Side-chain swaps in a nanobody against Marinomonas YfcL

The surface this nanobody covered on the Marinomonas protein YfcL was mostly helical. It combined leucines and aromatic rings with small alanine and glycine residues, along with a good deal of negative charge from glutamate and aspartate. All structures and binding effects described here were computed, and none was measured in an experiment.

Target sequence: MTLNFSERADQLTDQLRIIEHESHDSDELFYCAYILGLLGLHSSVEGDGSLTFDQYFYNELQATISAENLTEEDRAAINTLWKKVTT

Starting nanobody: EVQLLESGGGEVQPGGSLRLSCAASGFTRGLSLWSWYRQAPGKQREWVSTIISPGSIQYAESVKGRFTISRDNAKNTLYLQMSSLRAEDTAVYYCAKEIFIVIYRGREWVAYWGQGTLVTVKP

Predicted structure:
Amino acid sequence: MTLNFSERADQLTDQLRIIEHESHDSDELFYCAYILGLLGLHSSVEGDGSLTFDQYFYNELQATISAENLTEEDRAAINTLWKKVTT
Amino acid sequence: EVQLLESGGGEVQPGGSLRLSCAASGFTRGLSLWSWYRQAPGKQREWVSTIISPGSIQYAESVKGRFTISRDNAKNTLYLQMSSLRAEDTAVYYCAKEIFIVIYRGREWVAYWGQGTLVTVKP
Repeated sequence: MTLNFSERADQLTDQLRIIEHESHDSDELFYCAYILGLLGLHSSVEGDGSLTFDQYFYNELQATISAENLTEEDRAAINTLWKKVTT
Repeated sequence: EVQLLESGGGEVQPGGSLRLSCAASGFTRGLSLWSWYRQAPGKQREWVSTIISPGSIQYAESVKGRFTISRDNAKNTLYLQMSSLRAEDTAVYYCAKEIFIVIYRGREWVAYWGQGTLVTVKP
């Protein structure tokens, strides 16, 4: 069952906050915060029914991390964290 | 530390065009977004446009269809293409970059501002 955009964004936020709260790794804290920040920027977006939130947000995540001053290791880790919380 | 320098302002006739640039120096590892603001004489600063990614762009209603925001990631530069300029577009234009900063279990958006570039649309 597919949640609406705001419901799915909230669910992912909650999962990431748990990982962040339990983490003692400064890089993991950074990756959690990165996705949380981007979720916040996109949390009011309404879907038109053509994509799930996960598909929409993944596209935005790729466009954003490719444009930012991040290492390849950072980009890979951010994507790994995204896959962890969406599967 | 991030420093921003706007350029491209000047005097233009109504209906004319200008392209503003905002060059950033310095880099911070993190999520950022870029915005243009403007401040007309005697008025409060107003938001003009924000870009997160090529697919995530927002404009103030007063500039939609006339202004185009873009960024060149390789040059770390933000642009504002202004067309169909009107007298009410006269203002100092400011670029802003907001960076998402991680503090232990805390998160904050910190804004950096340029000095501004003057755009004057002559009657």

Residues were numbered sequentially along each chain, without an antibody numbering scheme. The nanobody met YfcL with its three binding loops, CDR1, CDR2 and CDR3, and a little of its framework. Every swap was in the nanobody, and each mutant was built from and compared with the parent sequence, meaning the best design up to that point.

Mutant 1. Following L31→W and F100→L, the nanobody was predicted to bind far less tightly. L31 in CDR1 had rested against the target's Y34, G37 and L38, while F100 in CDR3 covered target A33 and G37. Glycine has no side chain, so both lay close to the helix itself. Tryptophan may have crowded that spot, or leucine may have covered it less well than a flat ring, but the mutant had no reliable pose to inspect.

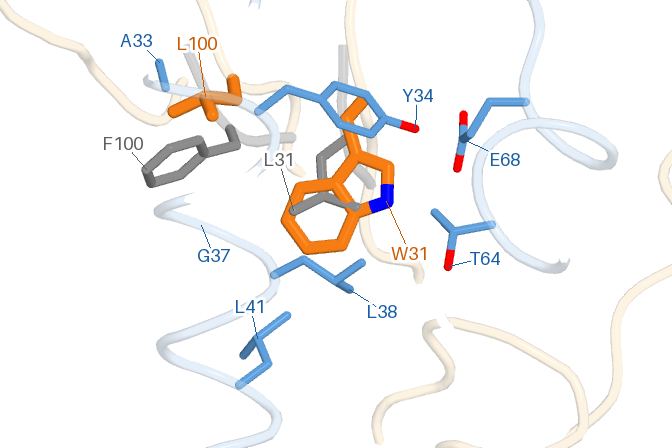
L31→W and F100→L near target A33, Y34, G37 and L38, with old side chains in gray, new ones in orange and target residues in blue. These views use one predicted model apiece and draw its polar contacts as dashes; the description keeps to bonds found in a majority of the models.

Mutant 2. The predicted effect of V102→W was that binding became neither stronger nor weaker. This CDR3 valine had only grazed the target's L29, F30 and A33, whereas tryptophan settled against target E20 and L29. The position apparently had room for a large ring without gaining much from it, and the parent sequence kept valine.

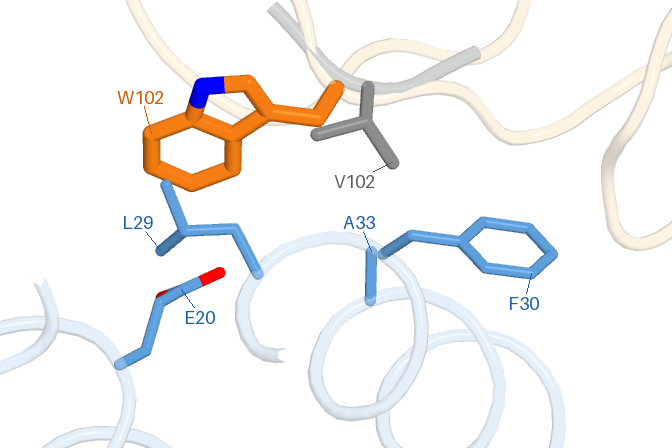
V102→W beside target E20, L29, F30 and A33.

Mutant 3. With F27→H and R29→N in CDR1, the nanobody was expected to associate much less readily than the parent sequence. F27 had leaned on target N69, and R29 had formed salt bridges with target D27 and D74 while lying against F30. The mutant could not be placed with confidence. Asparagine lacks arginine's charge and reach, a plausible cause, although the histidine may have contributed too.

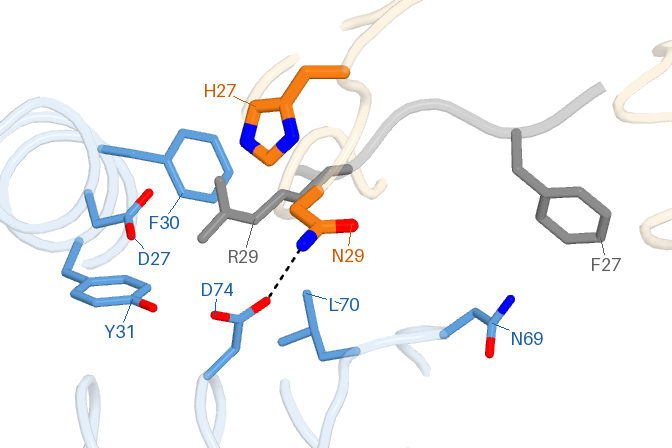
F27→H and R29→N with target D27, F30, N69 and D74.

Mutant 4. After S32→R and W109→T, the modelled nanobody bound far less tightly. S32 in CDR1 had hydrogen-bonded to target E68, and W109 in CDR3 had covered target L41. No dependable binding geometry emerged. Arginine complements glutamate in charge but may have been too long for a serine's place, while threonine offered the leucine much less nonpolar surface than tryptophan had.

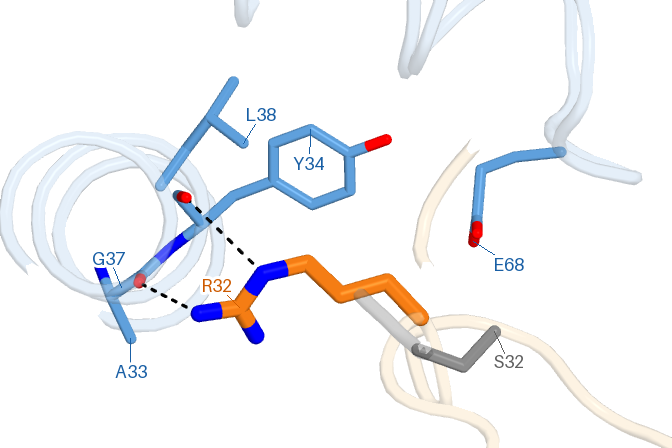
S32→R shown with target Y34, G37, L38 and E68.

Mutant 5. The computed effect of I52→T was much weaker binding. I52 in CDR2 had pressed against target L41, and this swap alone left the nanobody without a convincing pose. Threonine branches as isoleucine does, but it is smaller and carries a hydroxyl, which suggested that this patch needed a larger, nonpolar partner. The starting design remained the parent sequence.

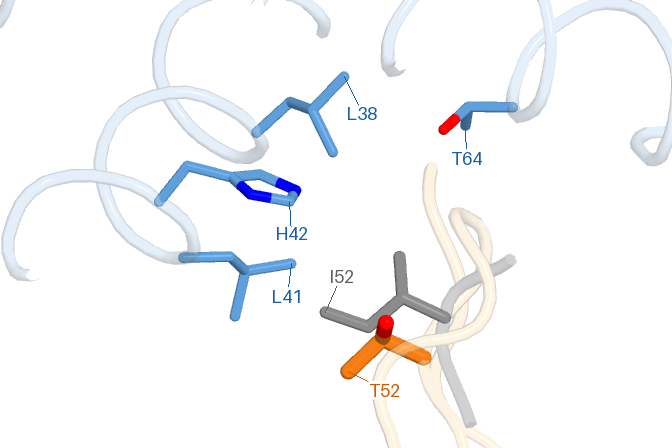
I52→T among target L38, L41, H42 and T64.

Mutant 6. The R105→L mutant was predicted to associate more readily than the parent sequence, and took its place. Arginine at this CDR3 position had hydrogen-bonded to the backbone of target H21, whereas leucine made no lasting contact. Over in CDR1, the backbone of S32 gained a hydrogen bond to target E68. The local contacts did not explain the improvement, though the nanobody may have seated itself a little differently.

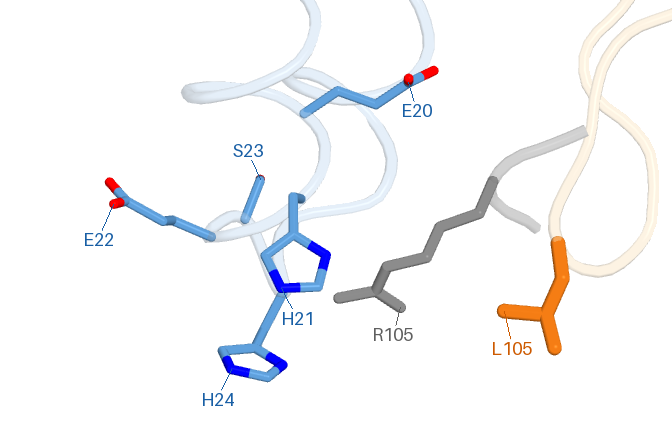
R105→L alongside the target stretch from E20 to H24.

Mutant 7. Following R29→N and L31→W, the nanobody was expected to hold YfcL far less tightly. These CDR1 swaps removed the arginine that paired with target D27 and D74 and the leucine that fitted against target Y34, G37 and L38. With the mutant's placement uncertain, lost charge, added bulk or both could have been responsible. Each swap had appeared in an earlier poor mutant, but neither had been tested alone.

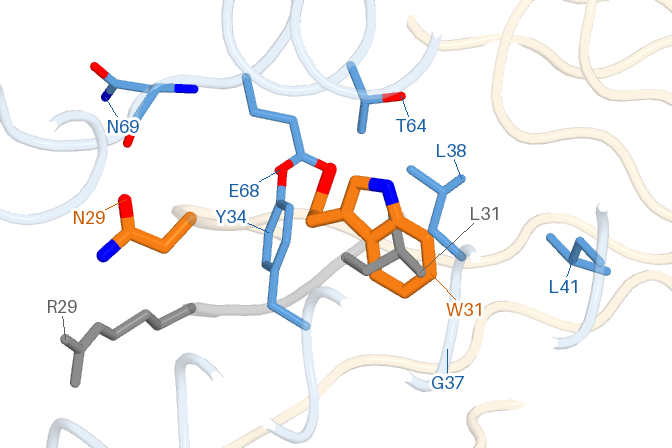
R29→N and L31→W with target Y34, G37, L38 and N69.

Mutant 8. The predicted result of L31→I and I52→L was that binding became much weaker. L31 had sat against target Y34, G37 and L38, and I52 against target L41; the new contacts could not be assigned reliably. Leucine and isoleucine are equal in size and similarly nonpolar, differing in where they branch. Shape therefore seemed to matter at one or both positions, and neither swap was kept from this mutant.

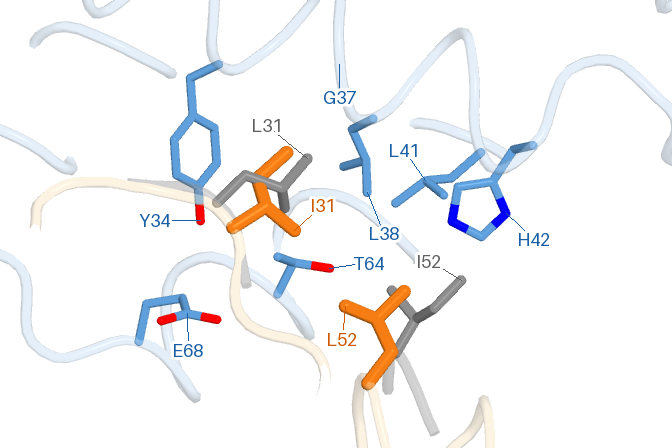
L31→I and I52→L near target Y34, G37, L38 and L41.

Mutant 9. Carrying S32→R and F100→D, the modelled nanobody associated far less readily than the parent sequence. S32 had been bonding to target E68 through both its side chain and its backbone, and F100 had lain over target A33 and G37. No trustworthy pose was found. Arginine may have disrupted the close polar fit, and aspartate would have put a negative charge on a nonpolar patch of an already acidic protein.

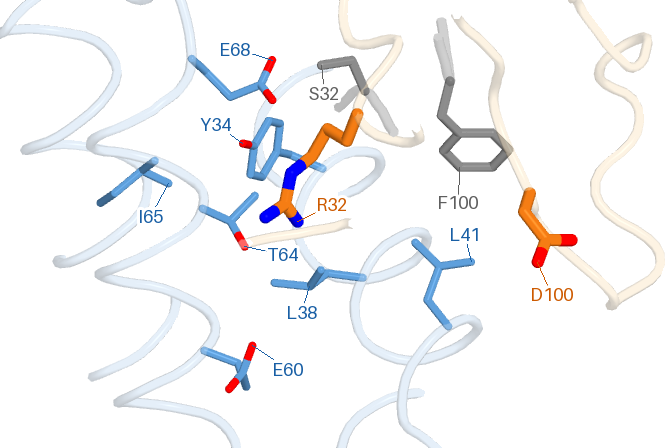
The S32→R and F100→D mutant laid onto the parent sequence's pose, with target Y34, L38, T64 and E68.

Mutant 10. After I52→L and F100→Y, the nanobody was predicted to bind more tightly. L52 kept the contact with target L41 and also reached T64, while Y100 covered target A33 and G37 as phenylalanine had. Leucine's branching may have suited the site better, though the tyrosine could also have helped. Both swaps joined L105 in the parent sequence. Since leucine was acceptable at position 52 here, L31→I became the likelier culprit in mutant 8.

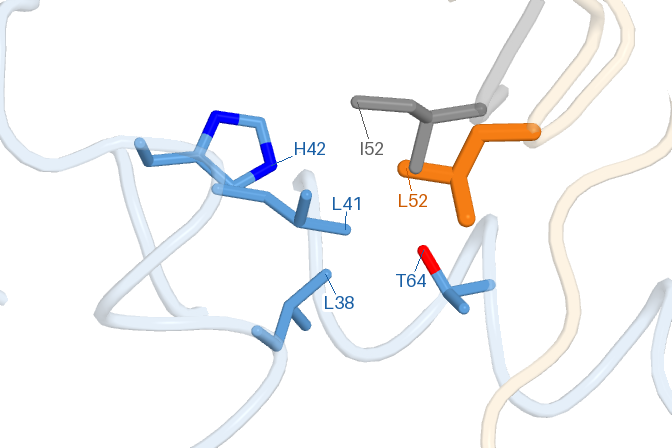
I52→L beside target L38, L41, H42 and T64.

Mutant 11. The expected effect of L52→W and Y100→N was a large drop in binding strength. The mutant gave up the leucine touching target L41 and T64 and the ring over target A33 and G37, and it had no well-defined position on YfcL. Tryptophan may have been too bulky for the first site, or asparagine too small and polar for the second.

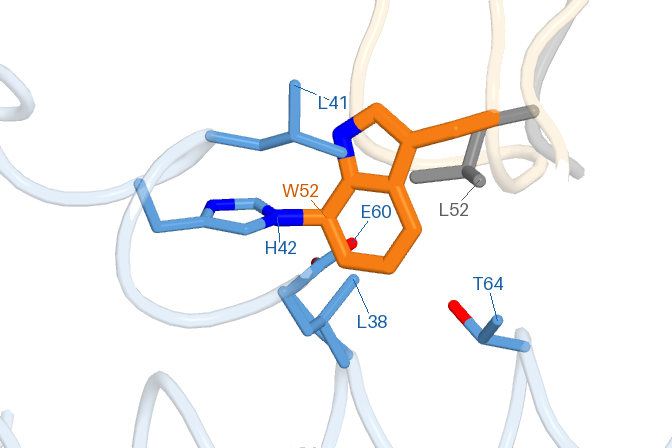
L52→W among target L38, L41, H42, E60 and T64.

Mutant 12. The mutant with G30→R and Y100→I was computed to associate much less readily than the parent sequence. G30 in CDR1 had only brushed the target's F30, Y34 and E68, but glycine can allow tight turns and close approaches that arginine cannot. Isoleucine kept position 100 nonpolar while removing the flat ring over target A33 and G37. Without a credible pose, either explanation remained possible.

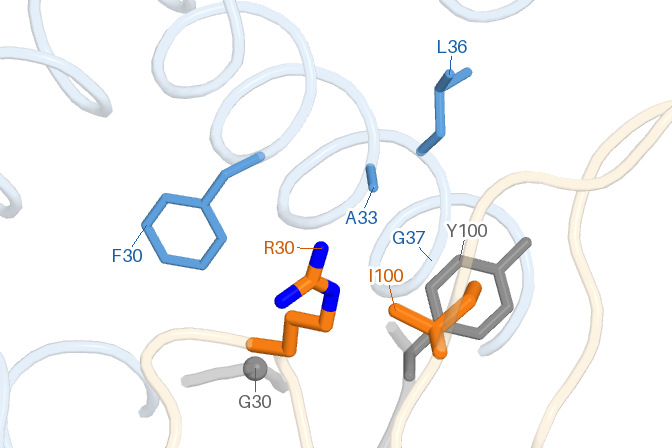
G30→R and Y100→I with target F30, A33, L36 and G37.

Mutant 13. Following R29→S and G30→N, the nanobody was predicted to bind far less tightly. Serine could not reproduce R29's salt bridges to target D27 and D74, and asparagine added a side chain where G30 had skimmed the target. How the mutant sat was unclear. The result echoed the earlier mutants that lost R29, although the change to the neighboring glycine may also have mattered.

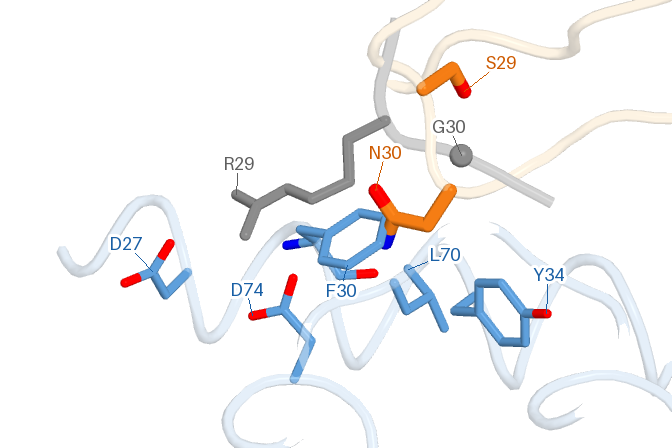
The R29→S and G30→N mutant overlaid on the parent sequence's pose, with target D27, F30, Y34 and D74.

Mutant 14. The modelled effect of L31→I and R107→Q was much weaker binding. R107 in CDR3 had formed a salt bridge with target E20 and stretched along target A33 and L36, despite the nearby positive charge of target R17. Glutamine would have eased that repulsion at the cost of the salt bridge. The new contacts were unresolved, and because isoleucine was already a suspect fit against target Y34, G37 and L38, the loss could not be pinned on R107→Q.

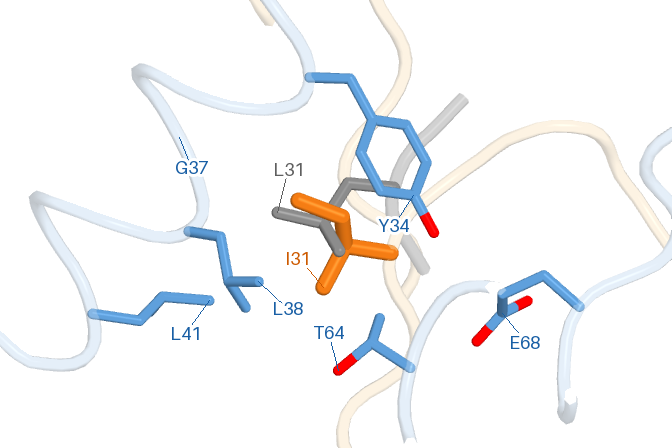
L31→I near target Y34, G37, L38 and L41.

Mutant 15. With W109→S, the nanobody was expected to associate far less readily than the parent sequence. Replacing the broad ring against target L41 with a small polar side chain was enough to leave no reliable pose. Together with the threonine in mutant 4, this suggested that position 109 needed a substantial nonpolar surface, whether to cover L41 or to support CDR3.

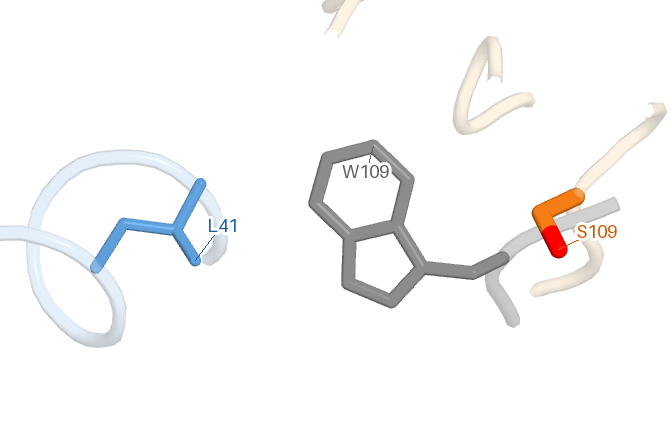
W109→S next to target L41.

Mutant 16. After Y104→G and L105→R, the nanobody was predicted to bind more tightly, and both CDR3 swaps were kept. Neither Y104 nor L105 had touched the target consistently. G104 made only glancing contact with target L29, but the restored R105 hydrogen-bonded to the backbone of target E20, H21 and S23, where it had originally reached only H21. Glycine may have let the loop bend to present the arginine better. That would explain why arginine trailed leucine beside Y104 yet did well here, although G104 was never tested alone.

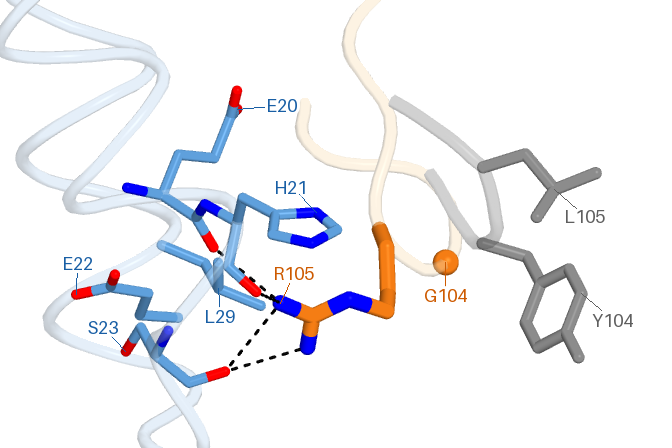
Y104→G and L105→R with target E20, H21, S23 and L29.

Mutant 16 was the best design overall, with predicted binding far better than the start. It differed from the starting nanobody by I52→L, F100→Y and Y104→G, since position 105 had returned to arginine, and its interface was modelled with confidence.

Final nanobody: EVQLLESGGGEVQPGGSLRLSCAASGFTRGLSLWSWYRQAPGKQREWVSTILSPGSIQYAESVKGRFTISRDNAKNTLYLQMSSLRAEDTAVYYCAKEIYIVIGRGREWVAYWGQGTLVTVKP

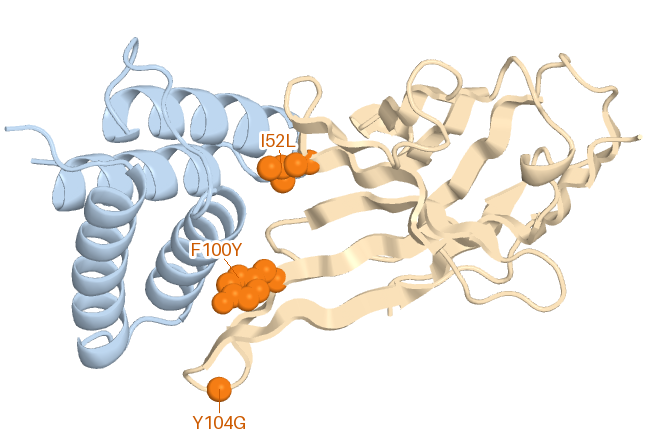
The whole final complex, with YfcL in pale blue, the nanobody in pale orange and the side chains that differ from the start as orange spheres.

What the predictions favored against YfcL was closely fitted nonpolar cover over the target helix from A33 to L41. On the nanobody, that meant leucine at 31, an aromatic ring at 100, and L33, L52 and W109 gathered around target L41. Single swaps gave the clearest evidence, supporting a medium-sized aliphatic side chain at 52 and a large nonpolar one at 109. The preferences at 31 and 100 rested on paired swaps.

Around that core, the favored design matched nanobody R29 with target D27 and D74, nanobody R107 with target E20, and the small nanobody S32 with target E68. It kept glycine at 30, and combined glycine at 104 with an arginine at 105 that reached the target's backbone. Extra bulk at nanobody position 102 brought no predicted benefit. The predictions argued against small polar residues at 52, 100 or 109 and, less directly, against bulky replacements at 30, 31, 32 or 52, isoleucine at 31, and losing the arginines that formed the salt bridges.